# Side-chain swaps in a minibinder for holo-[acyl-carrier-protein] synthase

Target, holo-[acyl-carrier-protein] synthase from Actinomycetaceae: MPNEARGTVGLGVDLVHIPGFIDQLDAPGTRFAEVFASAERRAARRRAAATGNHQGHHLAARWAGKEAFIKAWSAALVGQPPVLPPESVNMSEVRIMADAWDRPYVELDGDVASAFATSVPGMRPVISLSHDADYAIAVCQLVPSHP

Starting binder: GDDDEDEPTKEEKEEIEKYLKALLDKFAPGKIEFVALVVALVMKIIKLMSKKKGKGFKELAKEALEEMKPKFKTPEEKKLYKEIEKDINS

This is the structural model for those sequences.
Amino acid sequence: MPNEARGTVGLGVDLVHIPGFIDQLDAPGTRFAEVFASAERRAARRRAAATGNHQGHHLAARWAGKEAFIKAWSAALVGQPPVLPPESVNMSEVRIMADAWDRPYVELDGDVASAFATSVPGMRPVISLSHDADYAIAVCQLVPSHP
Amino acid sequence: GDDDEDEPTKEEKEEIEKYLKALLDKFAPGKIEFVALVVALVMKIIKLMSKKKGKGFKELAKEALEEMKPKFKTPEEKKLYKEIEKDINS
Repeated sequence: MPNEARGTVGLGVDLVHIPGFIDQLDAPGTRFAEVFASAERRAARRRAAATGNHQGHHLAARWAGKEAFIKAWSAALVGQPPVLPPESVNMSEVRIMADAWDRPYVELDGDVASAFATSVPGMRPVISLSHDADYAIAVCQLVPSHP
Repeated sequence: GDDDEDEPTKEEKEEIEKYLKALLDKFAPGKIEFVALVVALVMKIIKLMSKKKGKGFKELAKEALEEMKPKFKTPEEKKLYKEIEKDINS
């Protein structure tokens, strides 16, 4: 397999307007919330209760993270056909988790995990999140896994 | 609606994302601490955009960078500051 040894193999960024995201999340008849795993939704509800903010604030950053990951993966595959058709990507399989100190990390599940491991072997996603008042930004970089 | 006046257009969103990606590609390859500074800069630009309608992106980027100057503390970070400043002004 060709190896492009240029440090970061794939880089994705995404910007989310939080009020617009909340409008989308709350739209009648939508199943948009299903892009989040049960654990992500429960964590957002607990944070909302603790902080007094709408749970959508906590989900918006995770959505930006999921989108940034997809963009980073796509960038790493430039010149190659898609591994999964875009419409078949289950975004709940791209879980944006937090450690005990609220540092974000990515866990991949299901078909997404399998396709990622096959298409970019030896790589793992690293994510940075930032949010303020009305906006969330996510950056995802694909970096070599440690042996 | 009222949210449309405060929400960036799709074009503005794409411009911001493209700029952020360009800065990260150019100045922060493999440097996680630089990623945080670049993201913070872009977040400040966005915040200024929502409050100062009618100003151009380049003008807001200059203002945001000036406001962030104290955050660039190490010699390497100060060099990054100067490189970003040069890029904005070019």

All structures and outcomes here are computed predictions, plausible but not checked by experiment.

## Candidate 1: D6L, P8R, L24Y

These binder swaps ranked far lower than the starting design, which remained the template (the best design so far). Y24 added a hydrogen bond to target Q141, but the binder's N-terminal loop let go: L6 lost the backbone hydrogen bond to target Y135, and R8 lacked proline's contacts with target H17 and Y135.

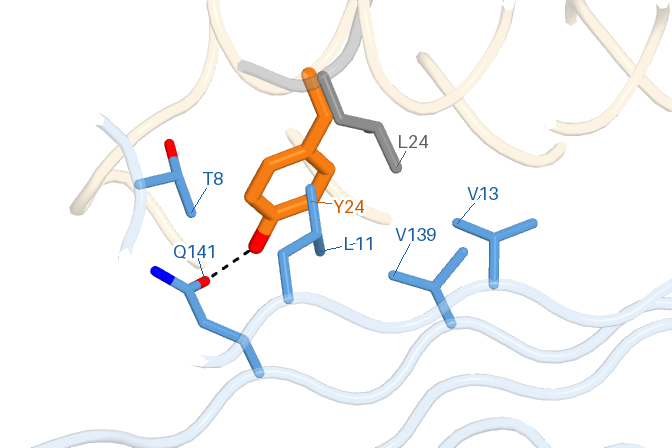
L24Y near target L11, V139 and Q141, with the old side chain gray, the new one orange and target residues blue. Only one of the repeated predictions is pictured each time, with dashes for its possible hydrogen bonds; only those that persist from model to model count as bonds in the text.

## Candidate 2: L24P, V35T, K47L

The trio was predicted to destabilize the complex greatly, and the binder adopted a different pose. Position 24 moved from target L11 and V139 to V13, T35 left V139 for L11, and L47 gave up the salt bridge to target D132. Proline may also have disturbed the binder's first helix.

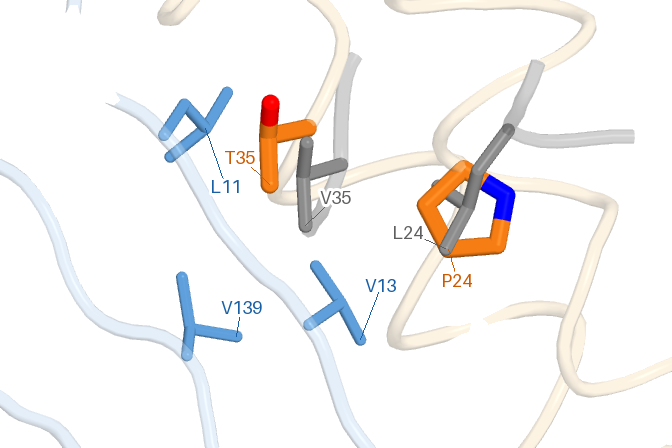
V35T and L24P near target L11, V13 and V139, with the old binder laid onto the new pose.

## Candidate 3: P8Y, I32Q, I46M

The ranking was essentially unchanged, so the template stayed. Y8 took over the backbone hydrogen bond to target Y135 from binder D6, and Q32 hydrogen-bonded to target S128, while binder K13 lost its salt bridge to target D14. Flexible M46 preserved isoleucine's contacts with target L15, Y135 and I137.

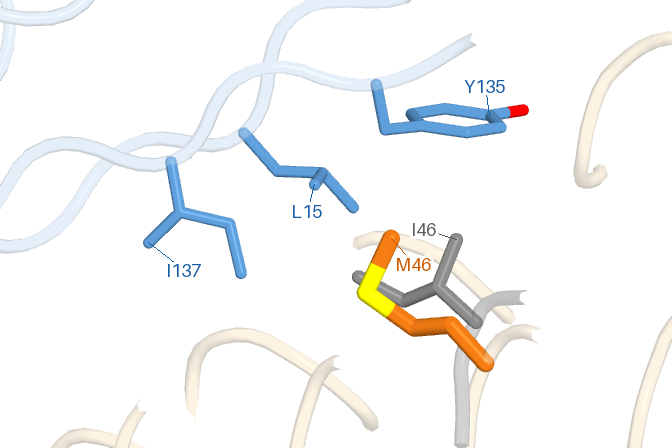
I46M beside target L15, Y135 and I137.

## Candidate 4: P8L

This swap ranked higher and became the template. Proline had touched target H17 and Y135; leucine lay against Y135 and replaced binder D6 as its backbone hydrogen-bond partner. Binder K13 lost both its salt bridge to target D14 and its proximity to like-charged K71. Leucine offers a backbone NH that proline lacks, but Y8 had made similar contacts without a net gain, so that is at most a partial explanation.

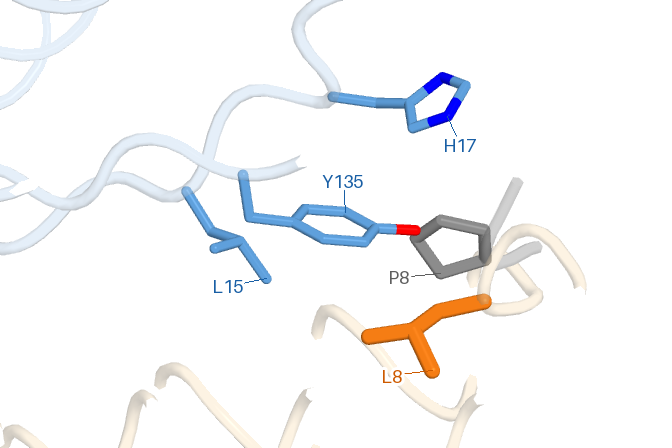
P8L beside target L15, H17 and Y135.

## Candidate 5: G1D, E7D, D87L

The result was inferior by the score. Positions 1 and 87 had no lasting target contact before or after. D7 gained a hydrogen bond to target H17 but sat near the target's acidic D134, a possible source of repulsion. Binder E17 also lost touch with target V13.

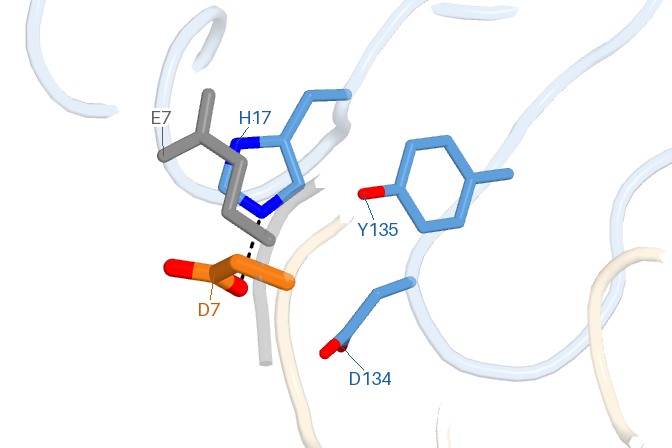
E7D near target H17, D134 and Y135.

## Candidate 6: E17T, L20V, I46F

This combination ranked much lower. T17 lost glutamate's salt bridge to target K71 and its hydrogen bond to the L15 backbone, while V20 still reached target V13. F46 abandoned target L15, Y135 and I137, and nearby binder V42 and M43 shed contacts, suggesting that the ring fitted poorly.

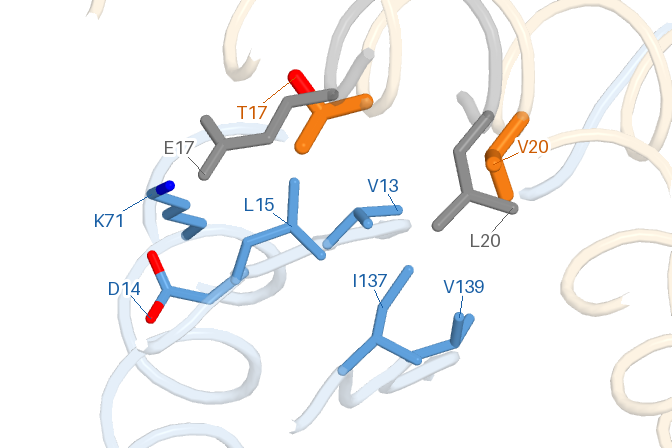
E17T and L20V near target V13, D14, L15 and K71.

## Candidate 7: E17D, I32E, M43E

A large destabilization was predicted. The shorter D17 kept only target V13, losing L15 and K71, and E32 found no stable partner. E43 hydrogen-bonded to target S130 but lost methionine's contact with Y135. It also put a negative charge beside target D132, which was probably unfavorable.

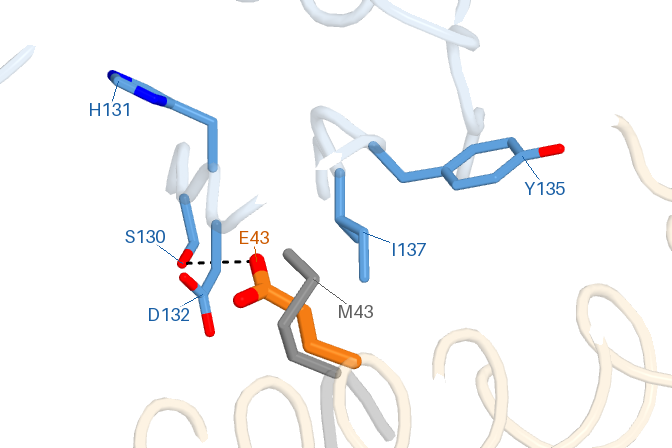
M43E among target S130, H131, D132, Y135 and I137.

## Candidate 8: G1S

The score was about level, and the swap was not kept. Neither glycine nor serine at the binder's tip made lasting contact with the target.

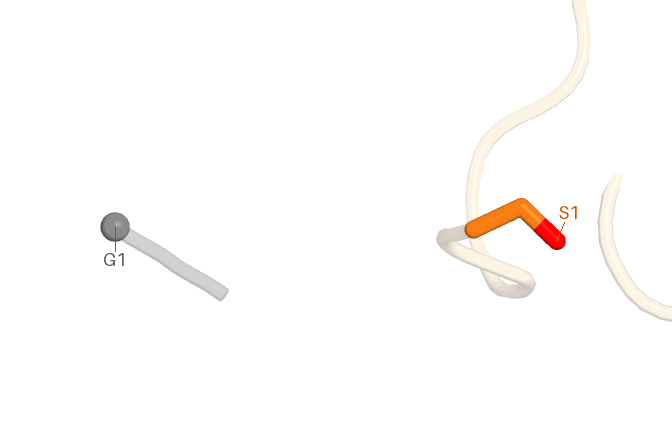
G1S, with the old binder laid onto the new pose and no target residue close enough to draw.

## Candidate 9: L20I, D25K, M43V

These swaps were far inferior by the score. I20 added target V139 to its V13 contact, and position 25 stayed peripheral. V43, however, fell short of target H131 and Y135, and binder V39 and I46 both left target I137. Valine was probably too short to replace methionine here.

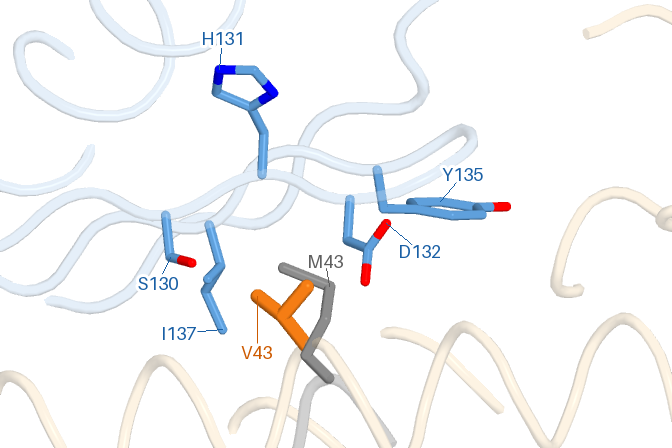
V43 replacing M43 near target S130, H131, D132, Y135 and I137.

## Candidate 10: I46Y

Alone, this swap ranked far lower. Tyrosine kept target Y135 but lost L15 and I137. Binder V42 also left I137, and M43 left target S130 and Y135. As with F46, a rigid ring seemed to push the second helix off a patch that accommodated isoleucine or methionine.

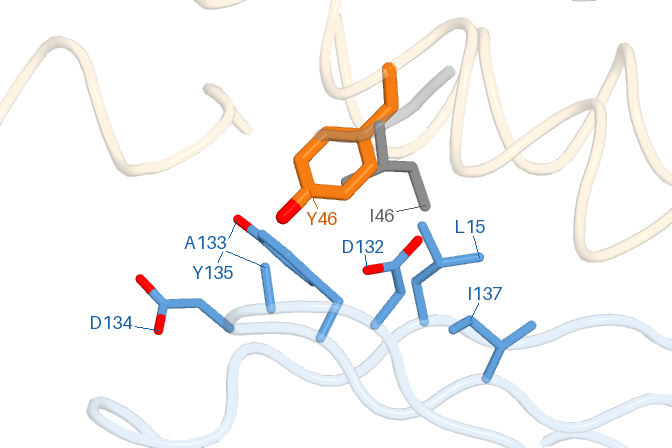
I46Y near target L15, Y135 and I137.

## Candidate 11: E17K, P29L, I32Q

Together these were predicted to stabilize the complex, and all entered the template. L29 reached target T8, and Q32 settled against target V126, which isoleucine had only grazed. K17 retained target V13 and L15 and escaped repulsion from D14, but traded the K71 salt bridge for a like-charge pairing and lost the backbone hydrogen bond to L15. No single swap could be credited.

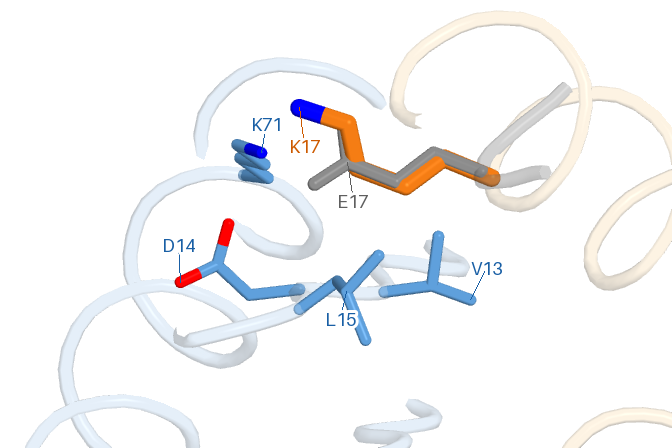
E17K near target V13, D14, L15 and K71.

## Candidate 12: L8Y, Q32I, V35I

The candidate ranked well below the template. Y8 matched leucine's contacts with target Y135, and I35 gained target V139. I32 lost glutamine's contact with target V126, and binder M43 left Y135. These modest changes did not clearly explain so large a drop.

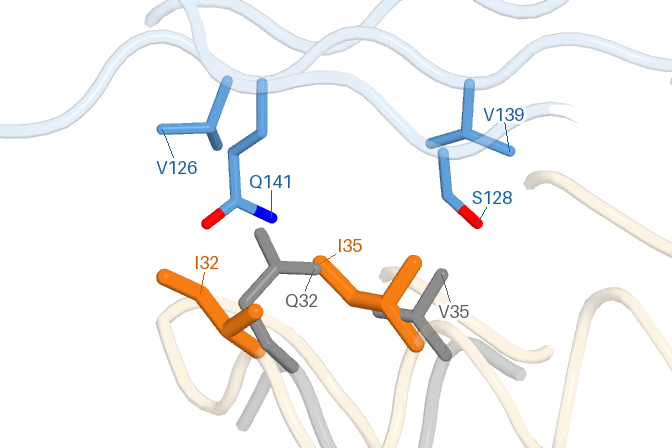
V35I and Q32I near target V126, S128, V139 and Q141.

## Candidate 13: K21W, L24V, S90Q

This set was superior by the score and was carried forward as the template. W21 retained lysine's contacts with target L11 and V13 and added a hydrogen bond to the L11 backbone; an indole can both cover nonpolar side chains and donate such a bond. The smaller V24 still met target L11 and V139, and position 90 stayed off the interface. Binder L20 gained target I137, although I46 lost it and M43 left Y135. The gain belonged to the set as a whole.

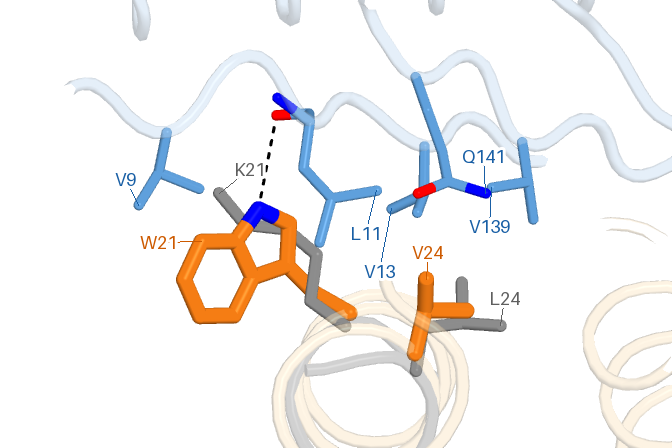
K21W and L24V near target L11, V13, V139 and Q141.

## Candidate 14: L8Y, L20Q, D25Y

These swaps ranked far lower, and the binder could not be placed reliably, so its new contacts were unknown. In the template, L20 had touched target V13, I137 and V139. A polar glutamine plausibly suited that hydrophobic patch poorly, though the other swaps may have contributed.

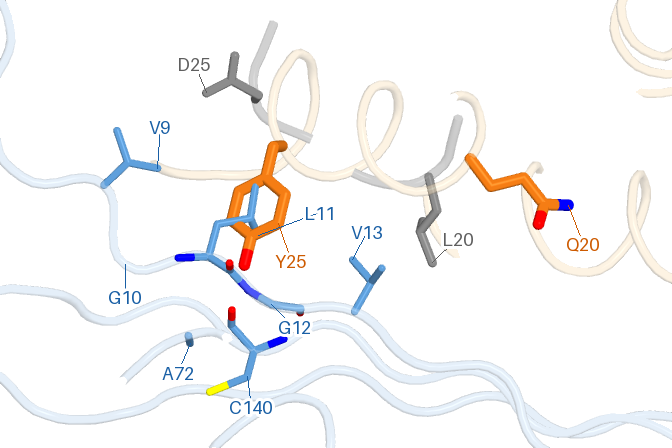
L20Q and D25Y near target L11 and V13, with the variant laid onto the earlier design's pose.

## Candidate 15: W21K, V24F, Q32P

The complex was predicted to be much less stable. K21 lost the hydrogen bond to the target L11 backbone. P32 lost target V126 and glutamine's hydrogen bonds to Q141 and the I127 backbone. F24 extended to Q141, while binder G30 lost its backbone hydrogen bond to that residue and V35 left target V139.

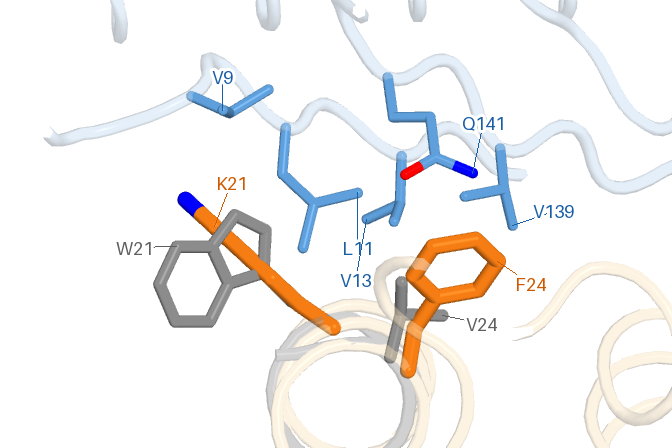
V24F and W21K near target L11, V13, V139 and Q141.

## Candidate 16: W21K, Q32P, V39I

This candidate roughly tied with the template, which was retained. K21 and P32 lost the same bonds as before, while I39 kept target I137 and V139 and exchanged S130 for S128. The contrast with candidate 15 suggested that F24 had been costly, that I39 compensated here, or both.

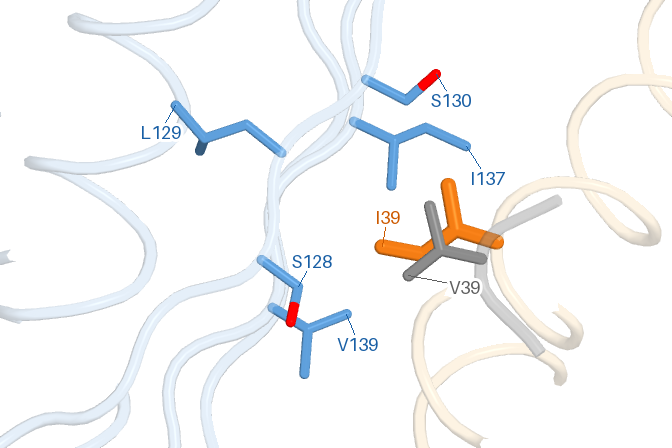
V39I near target S128, S130, I137 and V139.

## Candidate 17: L20A, W21K, V24L

The ranking was lower. A20 only brushed target V13 and no longer reached I137 or V139, probably leaving a hydrophobic gap. K21 kept target L11 but lost the hydrogen bond and V13. L24 touched the same target residues as valine.

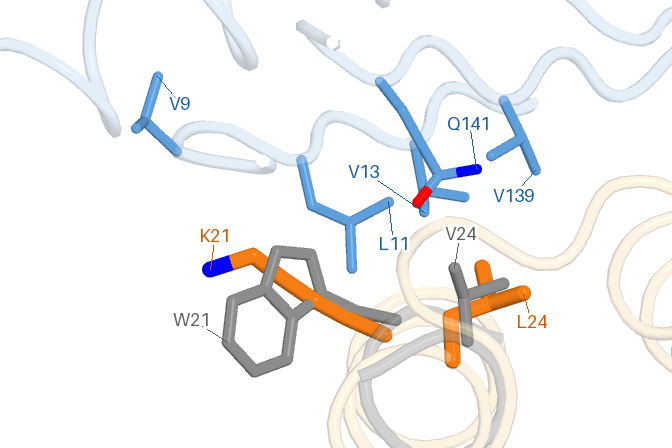
V24L and W21K near target L11, V13 and V139.

## Candidate 18: L8P, K17E, Q32I

Restoring these starting residues was predicted to destabilize the complex. E17 regained the salt bridge to target K71 and the hydrogen bond to the L15 backbone, along with repulsion from D14. P8 lost the backbone hydrogen bond to target Y135, consistent with candidate 4, and I32 lost the bonds to target I127 and Q141.

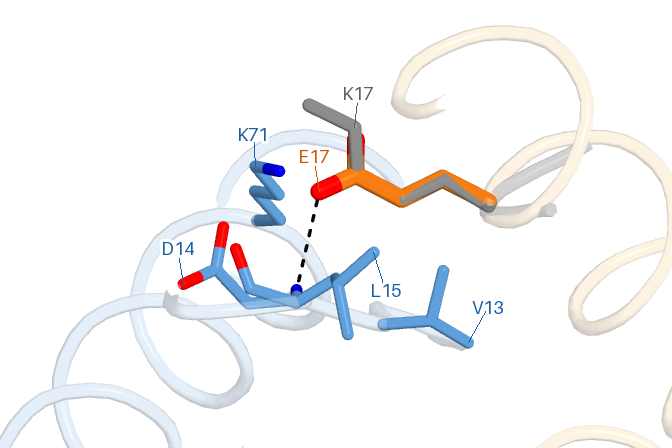
K17E near target V13, D14, L15 and K71.

## Candidate 19: V24T, L29H, M43R

This variant was inferior by the score. T24 lost target V139, and H29 lacked even leucine's marginal contacts. R43 hydrogen-bonded to target S130 but left D132 and I137. As with E43, a polar bond did not appear to make up for methionine's broad contact.

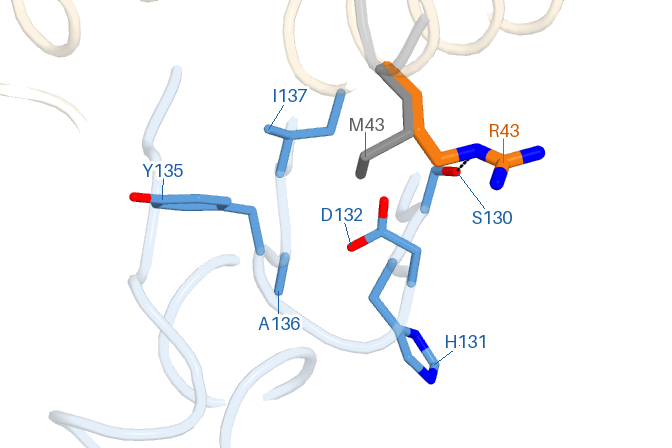
M43R near target S130, H131, D132 and I137.

## The final design and what the predictions favor

Candidate 13 was the best overall and ranked far higher than the start, carrying P8L, E17K, K21W, L24V, P29L, I32Q and S90Q.

Final binder: GDDDEDELTKEEKEEIKKYLWALVDKFALGKQEFVALVVALVMKIIKLMSKKKGKGFKELAKEALEEMKPKFKTPEEKKLYKEIEKDINQ

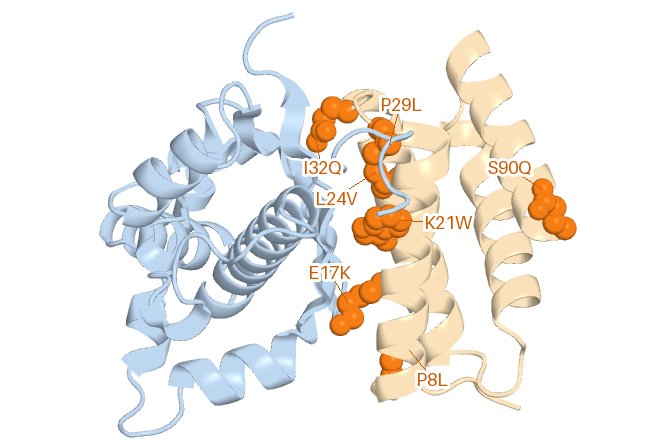
The final complex, with the target pale blue, the binder pale orange and side chains that differ from the start as orange spheres.

The predictions favored covering the target's hydrophobic strand residues L11, V13, L15, I137 and V139 with mostly aliphatic side chains: binder I16, L20, V24, V35, V39 and V42. Beside this core, they favored a long, uncharged M43 across target S130 to D132 and I137, a non-aromatic I46 against target Y135, and L8 touching Y135 with a backbone hydrogen bond.

At the edges, the best model had binder K47 paired with target D132, W21 bonded to the target L11 backbone, and Q32 bonded to I127 and Q141. The last two could be given up in one combination, and position 17 did not need a salt bridge to target K71.

The clearest thing to avoid was an aromatic ring at binder position 46. On weaker evidence from combined swaps, the predictions also disfavored aromatics, proline or threonine at 24, small or polar residues at 20, short or charged residues at 43, and an acid brought close to target D134.